Q: The target is an SGNH hydrolase-type esterase domain-containing protein from Micrococcales, and the binder is a nanobody, with residues numbered sequentially along each chain.

Target: MWDEWLPEYHVVNRGIGGETAAQVLERIDSVAYDPAAVFLLIGTNDLTLGYSIESITENVEKIIERVKELAPGAPIHVQSVMPRGPRWRQTVLRLNAAVSQVARRTGVQYIDLWPALEGVDGALKRNYTMDDLHLTGAGYRAWVEVLRPIMATVRRA

Starting binder: QVQLQESGGGLVQAGGSLRLSCAASGTSDWGSIEGWYRQAPGKEREFVAAIDPDGFTFYADSVKGRFTISRDNAKNTVYLQMNSLKPEDTAVYYCAVFEFYFFIIFFSLYWGQGTQVTVSS

Backbone model:
């Protein structure tokens, strides 16, 4: 219904799938080998399901270590969990601080998405979401704009 | 395994046009963003243009209005139409494919080999 009324929202499921960090870890071996770089954004569904920040970041670290084995030499970029509604602000920021620390410990790159995506009080900008979680087409495009200059720095492996 | 085959580069006089092509194979069912970056001698590689799975396009400010990215889904080929070329457009142009896995949760970047574009004054 919403997609019919606001055509820019007809791609609302483009953003985040339903996977937890543990589920991604279980499936990570299906990643194609020999890429120039790898990008990961995970954790928001874990928060929804009540997993602790410690549990989430432990699994993120395991994912990173497995990717290093599967795609040796490819730089890995871990992205901040995107803004959600205001009640999630503190929790998401704490998760992102912990994920940033995992990135530093494991020697991988960290991408902060918040300057481009945050509207008011830890929420996504209004036109980037219909439900404070999933990106509209406009939100997706803002995310791509953050990534495109970073991608320019990636060399062939 | 994603494989990229570029073509269409060459030498052209300022004000002229070229059309670059990038044929992709081995892509996933999750979709991809396809695009072009360029690198001039002694400079950092920079973004030129991209097209997403829904056909929405992105351009660097320096090429807006002169370059057009498009895709032929039947041929799995992305095109960059470059009009009103300037000597500043001289660079090696690289096809880039960002292959998604699990929507945006995980994705991998692949580069083509590059094709030289030279714009003479």
């Amino acid at each position: 219904m919403w997609d019919e009324w606001l055509p820019e929202y007809h791609v609302v499921n483009r953003g985040i799938g339903g996977e937890t960090a543990a589920q991604v870890l279980e499936r990570i071996d299906s990643v194609a080998y020999d890429p120039a770089a790898v990008f990961l954004l995970i954790g928001t569904n874990d928060l929804t399901l009540g997993y602790s920040i410690e549990s989430i970041t432990e699994n993120v670290e395991k994912i990173i270590e497995r990717v290093k084995e599967l795609a040796p030499g490819a730089p890995i970029h871990v992205q901040s969990v995107m803004p959600r509604g205001p009640r999630w602000r503190q929790t998401v920021l704490r998760l992102n601080a912990a994920v940033s620390q995992v990135a530093r410990r494991t020697g991988v790159q960290y991408i902060d998405l918040w300057p481009a995506l945050e509207g008011v009080d830890g929420a996504l900008k209004r036109n980037y979401t219909m439900d404070d979680l999933h990106l509209t087409g406009a939100g997706y495009r803002a995310w791509v704009e953050v990534l495109r200059p970073i991608m320019a720095t990636v060399r062939r492996a | 395994q994603v494989q990229l085959q570029e073509s269409g580069g060459g030498l052209v006089q300022a004000g002229g046009s070229l059309r670059l092509s990038c044929a992709a194979s081995g892509t996933s069912d999750w979709g991809s963003i396809e695009g072009w970056y360029r690198q001039a001698p002694g400079k950092e590689r920079e973004f030129v243009a991209a097209i997403d799975p829904d056909g929405f396009t992105f351009y660097a400010d320096s090429v807006k209005g002169r370059f057009t990215i498009s895709r032929d889904n039947a041929k799995n080929t992305v095109y960059l139409q470059m009009n009103s070329l300037k000597p500043e457009d001289t660079a090696v142009y690289y096809c880039a494919v960002f292959e998604f896995y699990f929507f945006i949760i995980f994705f991998s970047l692949y580069w083509g080999q590059g094709t030289q574009v030279t714009v003479s004054s």

A: All the structures and binding outcomes here are predicted rather than measured.

Q: Does the binder with Phe103→Leu and Leu109→Gly show enhanced affinity over the starting baseline?

A: No, predicted affinity is greatly diminished. In the baseline's CDR3 loop, Phe103 rests on target Gly17, while Leu109 touches target Ala36 and Val154 and makes backbone hydrogen bonds with Ala36 and Ala37. The variant cannot be placed reliably. Glycine may loosen that backbone pairing, but the substitutions' effects cannot be separated.

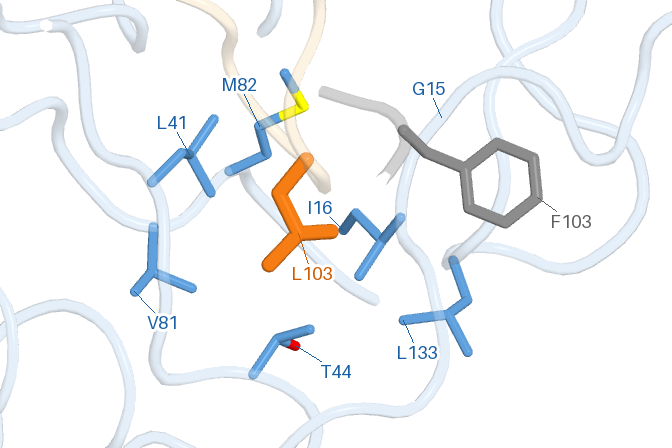
Phe103→Leu is overlaid on the baseline pose, with the old side chain gray, the new one orange and target residues, including Gly15, Ile16 and Leu41, blue. These views use one predicted model apiece and draw its polar contacts as dashes; the discussion ignores those that don't recur across predictions.

Q: Do Phe98→Leu, Leu109→Ile and Tyr110→Arg improve binding, or are they a liability?

A: Together they are a large predicted liability. Besides Leu109, they replace CDR3 rings that lie against the target, Phe98 on its Met151 and Tyr110 on its Pro35. No dependable pose emerges to show which change matters.

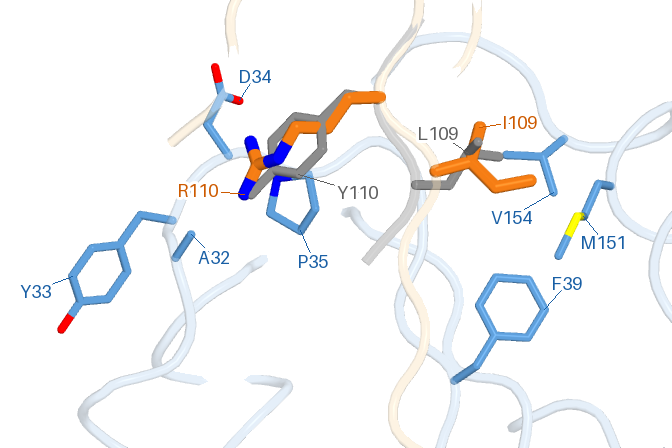
Leu109→Ile and Tyr110→Arg are overlaid on the baseline pose near target Pro35, Met151 and Val154.

Q: How does Ile105→Ser affect this binder compared with the baseline?

A: It is predicted to outperform the baseline, and replaces it. Ile105 in CDR3 contacts target Gly17, Glu19 and Ile42. Serine gives up that packing but keeps the backbone hydrogen bond to target Leu41. A small polar side chain may sit more comfortably beside the charged glutamate than a branched hydrophobic one.

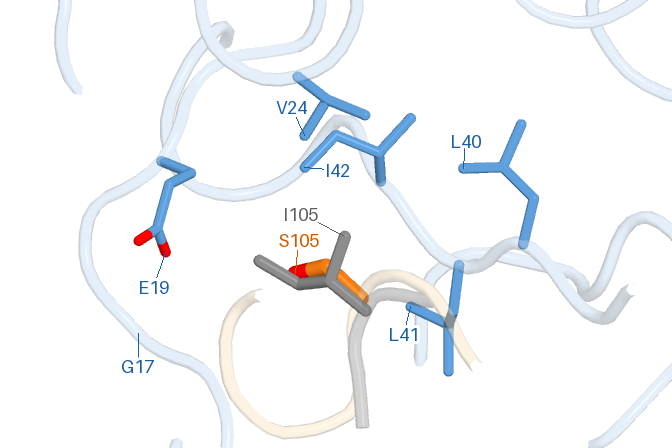
Ile105→Ser is shown with target Gly17, Glu19, Leu41 and Ile42.

Q: Should the design with Phe106→Trp and Leu109→Ile bind worse than the baseline?

A: Yes, it is expected to bind far worse. Phe106 in CDR3 sits among the target's hydrophobic Ile28, Val31, Val38 and Val67, and the variant has no trustworthy pose. Tryptophan may be too large there, or isoleucine's branching near the backbone may fit poorly by target Ala36 and Ala37. Both designs with Ile109 fare badly, though neither isolates it.

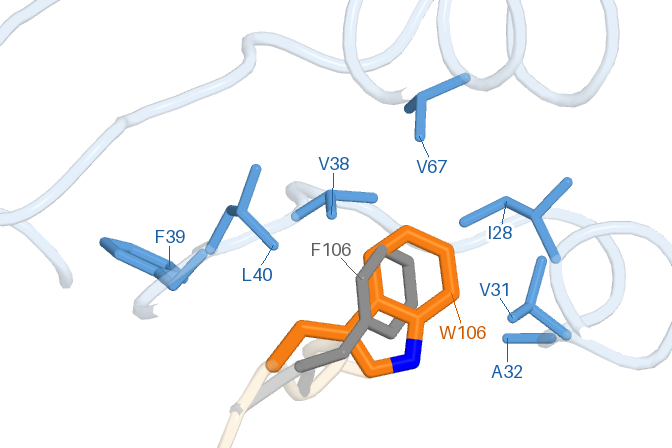
Phe106→Trp is shown among target Ile28, Val31, Val38 and Val67.

Q: Is it correct to say that Phe56→Glu with Ser105→Tyr outperforms the baseline?

A: No, it is predicted to underperform by a wide margin. In CDR2, position 56 trades packing against target His10 and Arg141 for a salt bridge to that arginine. Binder Tyr105 keeps its backbone bond, touches target Ile16, Gly17, Glu19 and Ile42, and hydrogen-bonds to the target's Asn45 and Gly17 backbone. Binder Pro53 loses target Arg14. These contacts do not readily explain the drop, and they show that added contacts need not help.

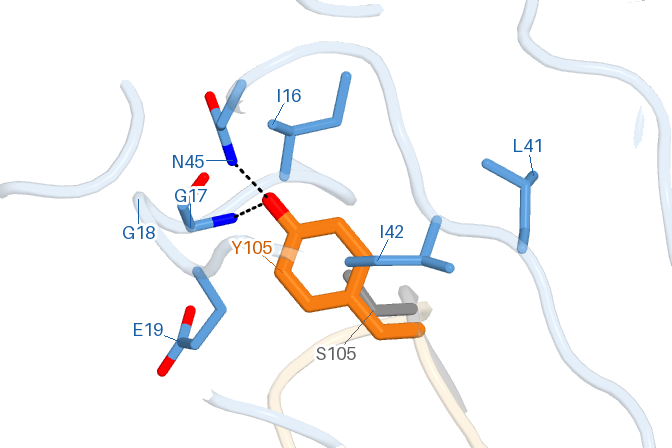
Ser105→Tyr is shown with target Ile16, Gly17, Glu19, Ile42 and Asn45.

Q: Does Phe102→Tyr enhance affinity over the baseline?

A: No, modelled affinity is diminished. Phe102 in CDR3 lies against target Glu19, Val24, Arg27 and Val31. Tyrosine adds a hydrogen bond to Arg27 but loses Val31, and binder Phe56 parts from target His10. The new bond may not repay the lost packing and the cost of taking a hydroxyl out of water.

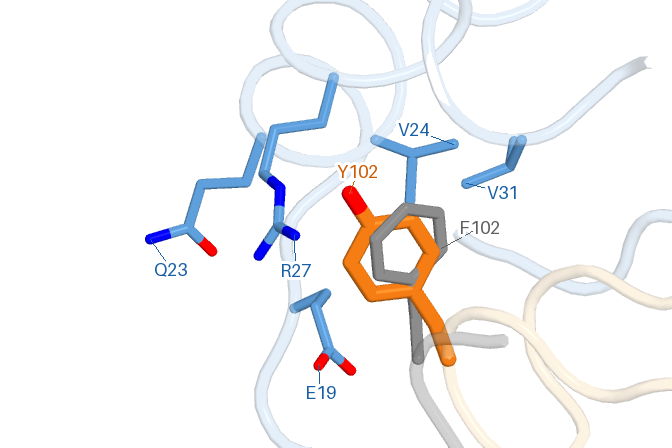
Phe102→Tyr is shown with target Glu19, Val24, Arg27 and Val31.

Q: Is Leu109→Asp an improvement or a liability?

A: It is a severe liability in the prediction. The baseline's leucine nestles against target Ala36, Ala37 and Val154, whereas aspartate leaves the binder without a convincing placement. This substitution stands alone, so position 109 clearly matters, probably because a charge is costly to bury on this nonpolar patch.

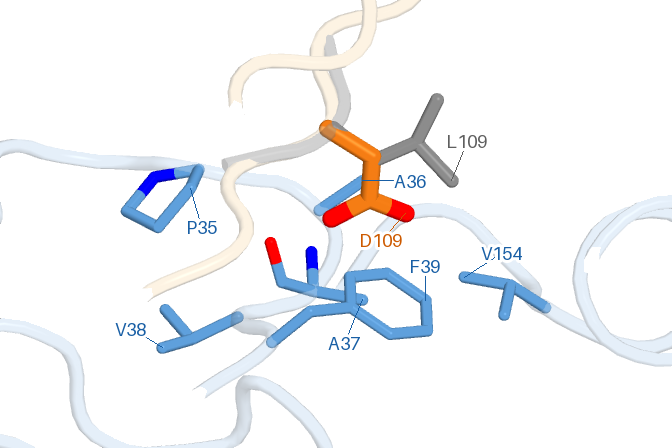
Leu109→Asp is overlaid on the baseline pose near target Ala36, Ala37 and Val154.

Q: How does the design with Phe98→Leu and Tyr110→Gly compare with the baseline?

A: It is predicted to underperform badly. The rings that meet target Met151 and Pro35 are both replaced, and the resulting pose is uncertain. Glycine removes the side chain facing the proline and may make CDR3 too flexible, but this pair cannot settle the blame.

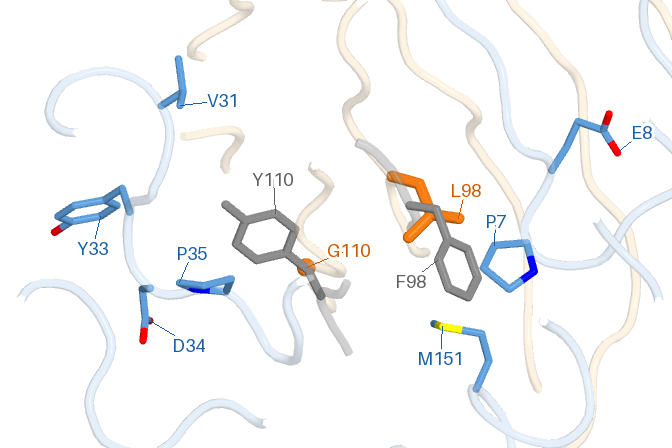
Phe98→Leu and Tyr110→Gly are shown with target Tyr33, Pro35 and Met151.

Q: Should the Tyr101→Pro design bind worse than the baseline?

A: Yes, its computed binding is worse. Either residue at this CDR3 position touches target Val31, and binder Phe106 even gains target Leu40, so the contacts do not explain it. Proline may restrict the loop's backbone unfavorably.

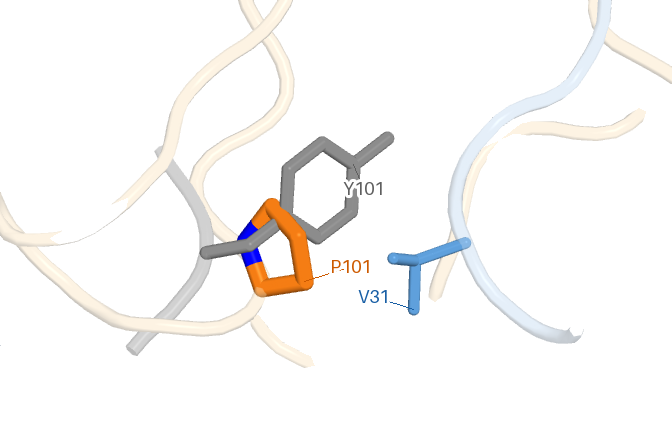
Tyr101→Pro is shown beside target Val31.

Q: Is it fair to say that Phe103→His, Ser108→Asn and Leu109→Met together outperform the baseline?

A: Yes, they are predicted to, and this design becomes the baseline. His103 keeps target Gly17, loses target Arg14 and gains a hydrogen bond to target Glu19. Asn108 stays on target Pro35 and adds a hydrogen bond to the backbone of target Val31.

Met109 preserves the backbone pairing and still touches target Ala37 and Val154, exchanging packing on Ala36 for the target's Met151. Elsewhere, binder Phe56 loses target His10. The new polar bonds and the flexible hydrophobic methionine could each help, but none can be credited alone.

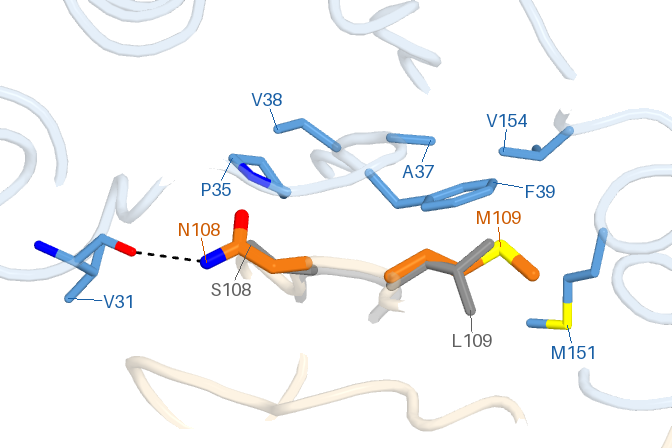
Leu109→Met and Ser108→Asn are shown with target Val31, Pro35, Ala37, Met151 and Val154.

Q: Does the design with Asp52→Asn, Ser105→Gly and Phe107→Arg show enhanced affinity?

A: No, predicted affinity is sharply diminished. In the baseline, Asp52 of CDR2 touches target Tyr140, and Ser105 pairs with the backbone of target Leu41. Phe107 pairs with target Phe39, its ring among the target's Phe39, Trp143, Leu147 and Met151. The variant has no reliable pose. Arginine's charge in that hydrophobic cluster is a plausible cause, though the other changes may contribute.

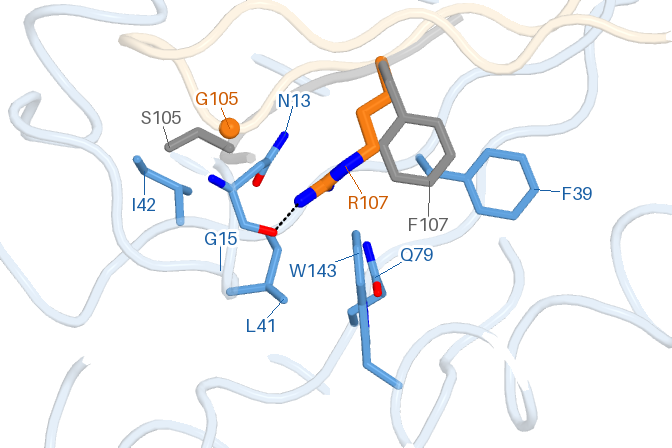
Phe107→Arg and Ser105→Gly are shown with target Phe39, Leu41 and Trp143.

Q: Does Phe107→Met improve binding, or is it a liability?

A: It improves predicted binding and joins the baseline. Methionine retains the backbone bond and packing with target Phe39 but drops the ring's contacts with target Trp143, Leu147 and Met151. Binder Phe56 regains target His10. The contacts offer no clear reason for the gain, although a flexible side chain may fit with less strain than a rigid ring.

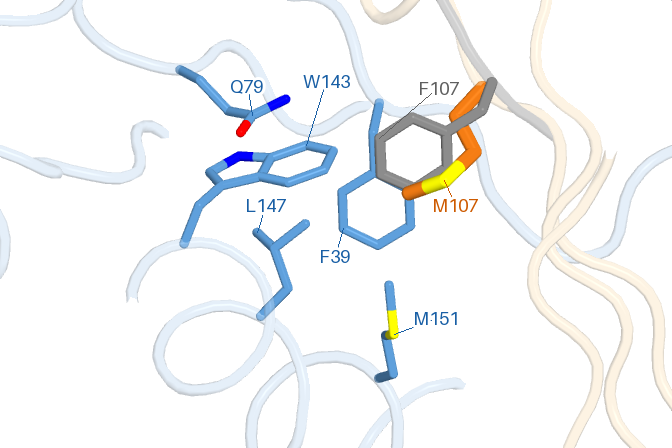
Phe107→Met is shown with target Phe39, Trp143, Leu147 and Met151.

Q: What does Ile33→Val do relative to the baseline?

A: It is expected to underperform. Ile33 in CDR1 only grazes target Tyr140 and Val144, and the shorter valine just brushes Tyr140. Binder Phe56 gains target Pro7, and binder His103 gains target Ile16. Isoleucine's extra reach may matter, but such light contacts are weak evidence.

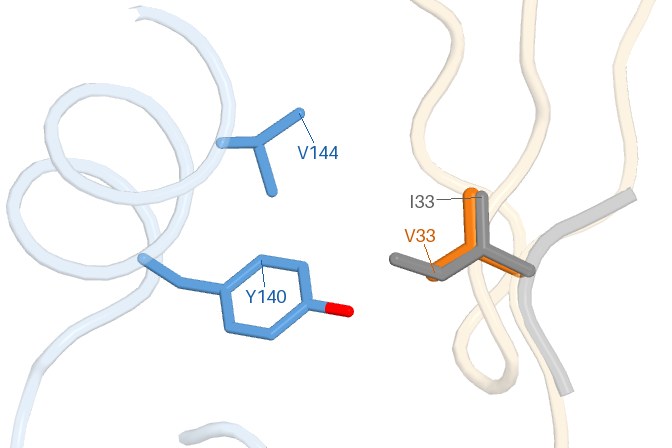
Ile33→Val is shown with target Tyr140 and Val144.

Q: Should Phe56→His make binding worse than the baseline's?

A: No, it is predicted to be about the same, and the baseline keeps phenylalanine. Phe56 rests on target His10, whereas histidine only skims target Arg141, and binder Phe58 loses target Tyr140. Those contacts appear to contribute little.

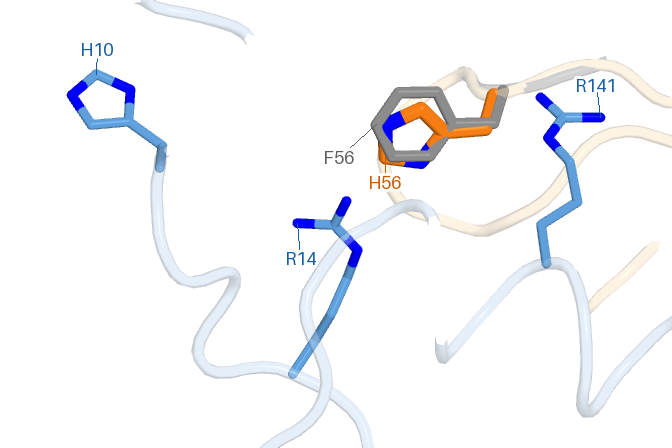
Phe56→His is shown with target His10, Arg14 and Arg141.

Q: Is it correct that Phe98→Leu with His103→Ala outperforms the baseline?

A: Yes, it does in the prediction, and both are kept. Leu98 holds on to target Met151 and adds target Phe39. Ala103 touches target Gly15, giving up histidine's contact with target Gly17 and hydrogen bond to target Glu19. Binder Gln1 gains target Tyr33, while binder Phe56, Phe58 and Phe100 lose target His10, Tyr140 and Trp143, respectively.

Neither substitution is isolated, but the histidine's hydrogen bond is evidently dispensable. Leu98 is also tolerated here, which suggests that the earlier designs containing it suffer from their changes at 109 or 110.

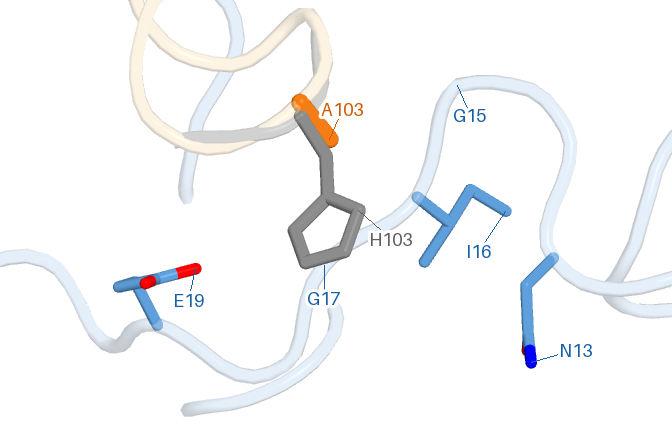
His103→Ala is shown with target Gly15, Gly17 and Glu19.

Q: Which design is best overall?

A: This last one, which is predicted to bind far better than the start and has a confidently modelled interface. It carries Phe98→Leu, Phe103→Ala, Ile105→Ser, Phe107→Met, Ser108→Asn and Leu109→Met, all in CDR3.

Final binder: QVQLQESGGGLVQAGGSLRLSCAASGTSDWGSIEGWYRQAPGKEREFVAAIDPDGFTFYADSVKGRFTISRDNAKNTVYLQMNSLKPEDTAVYYCAVLEFYFAISFMNMYWGQGTQVTVSS

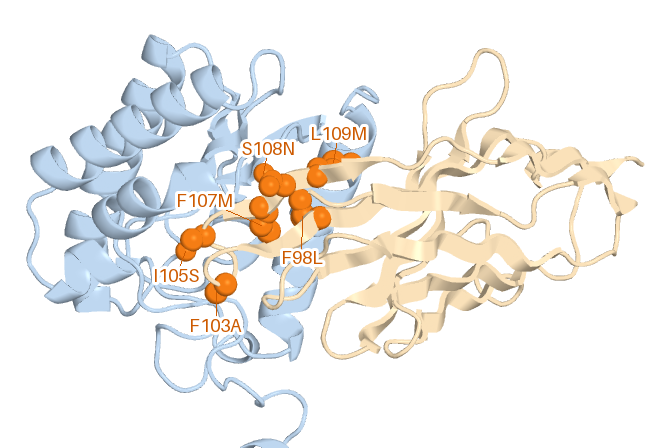
The whole final complex is shown with the target pale blue, the binder pale orange and the side chains that differ from the start as orange spheres.

Q: What does this target want from a binder?

A: The predictions favor a CDR3 that pairs with the target's backbone like an added strand: binder 104 with target Gly15, 105 with Leu41, 107 with Phe39, and 109 with Ala36 and Ala37. Framework residues Tyr37, Phe47 and Trp111 add contacts along the target from Arg148 to Arg156, though their importance is untested.

For the binder's side chains, the predictions favor small, polar serine at 105, flexible, hydrophobic methionine at 107, and leucine or methionine at 109. They support keeping phenylalanine at 102 and 106 against the hydrophobic surface around target Val31, along with the binder's Ile33, Tyr101 and Tyr110, although 106 and 110 are changed only in combinations. Binder Leu98, Ala103 and Asn108 are likewise supported only in combination, and position 56 accepts histidine as readily as phenylalanine.

The predictions disfavor aspartate at 109, proline at 101, an added hydroxyl at 102 and shortening 33 to valine. Less certainly, they argue against arginine at 107 or 110, extra bulk at 105 or 106, isoleucine at 109, and glycine in or beside the paired stretch. Throughout, a side chain's fit appears to matter more than how many contacts it makes.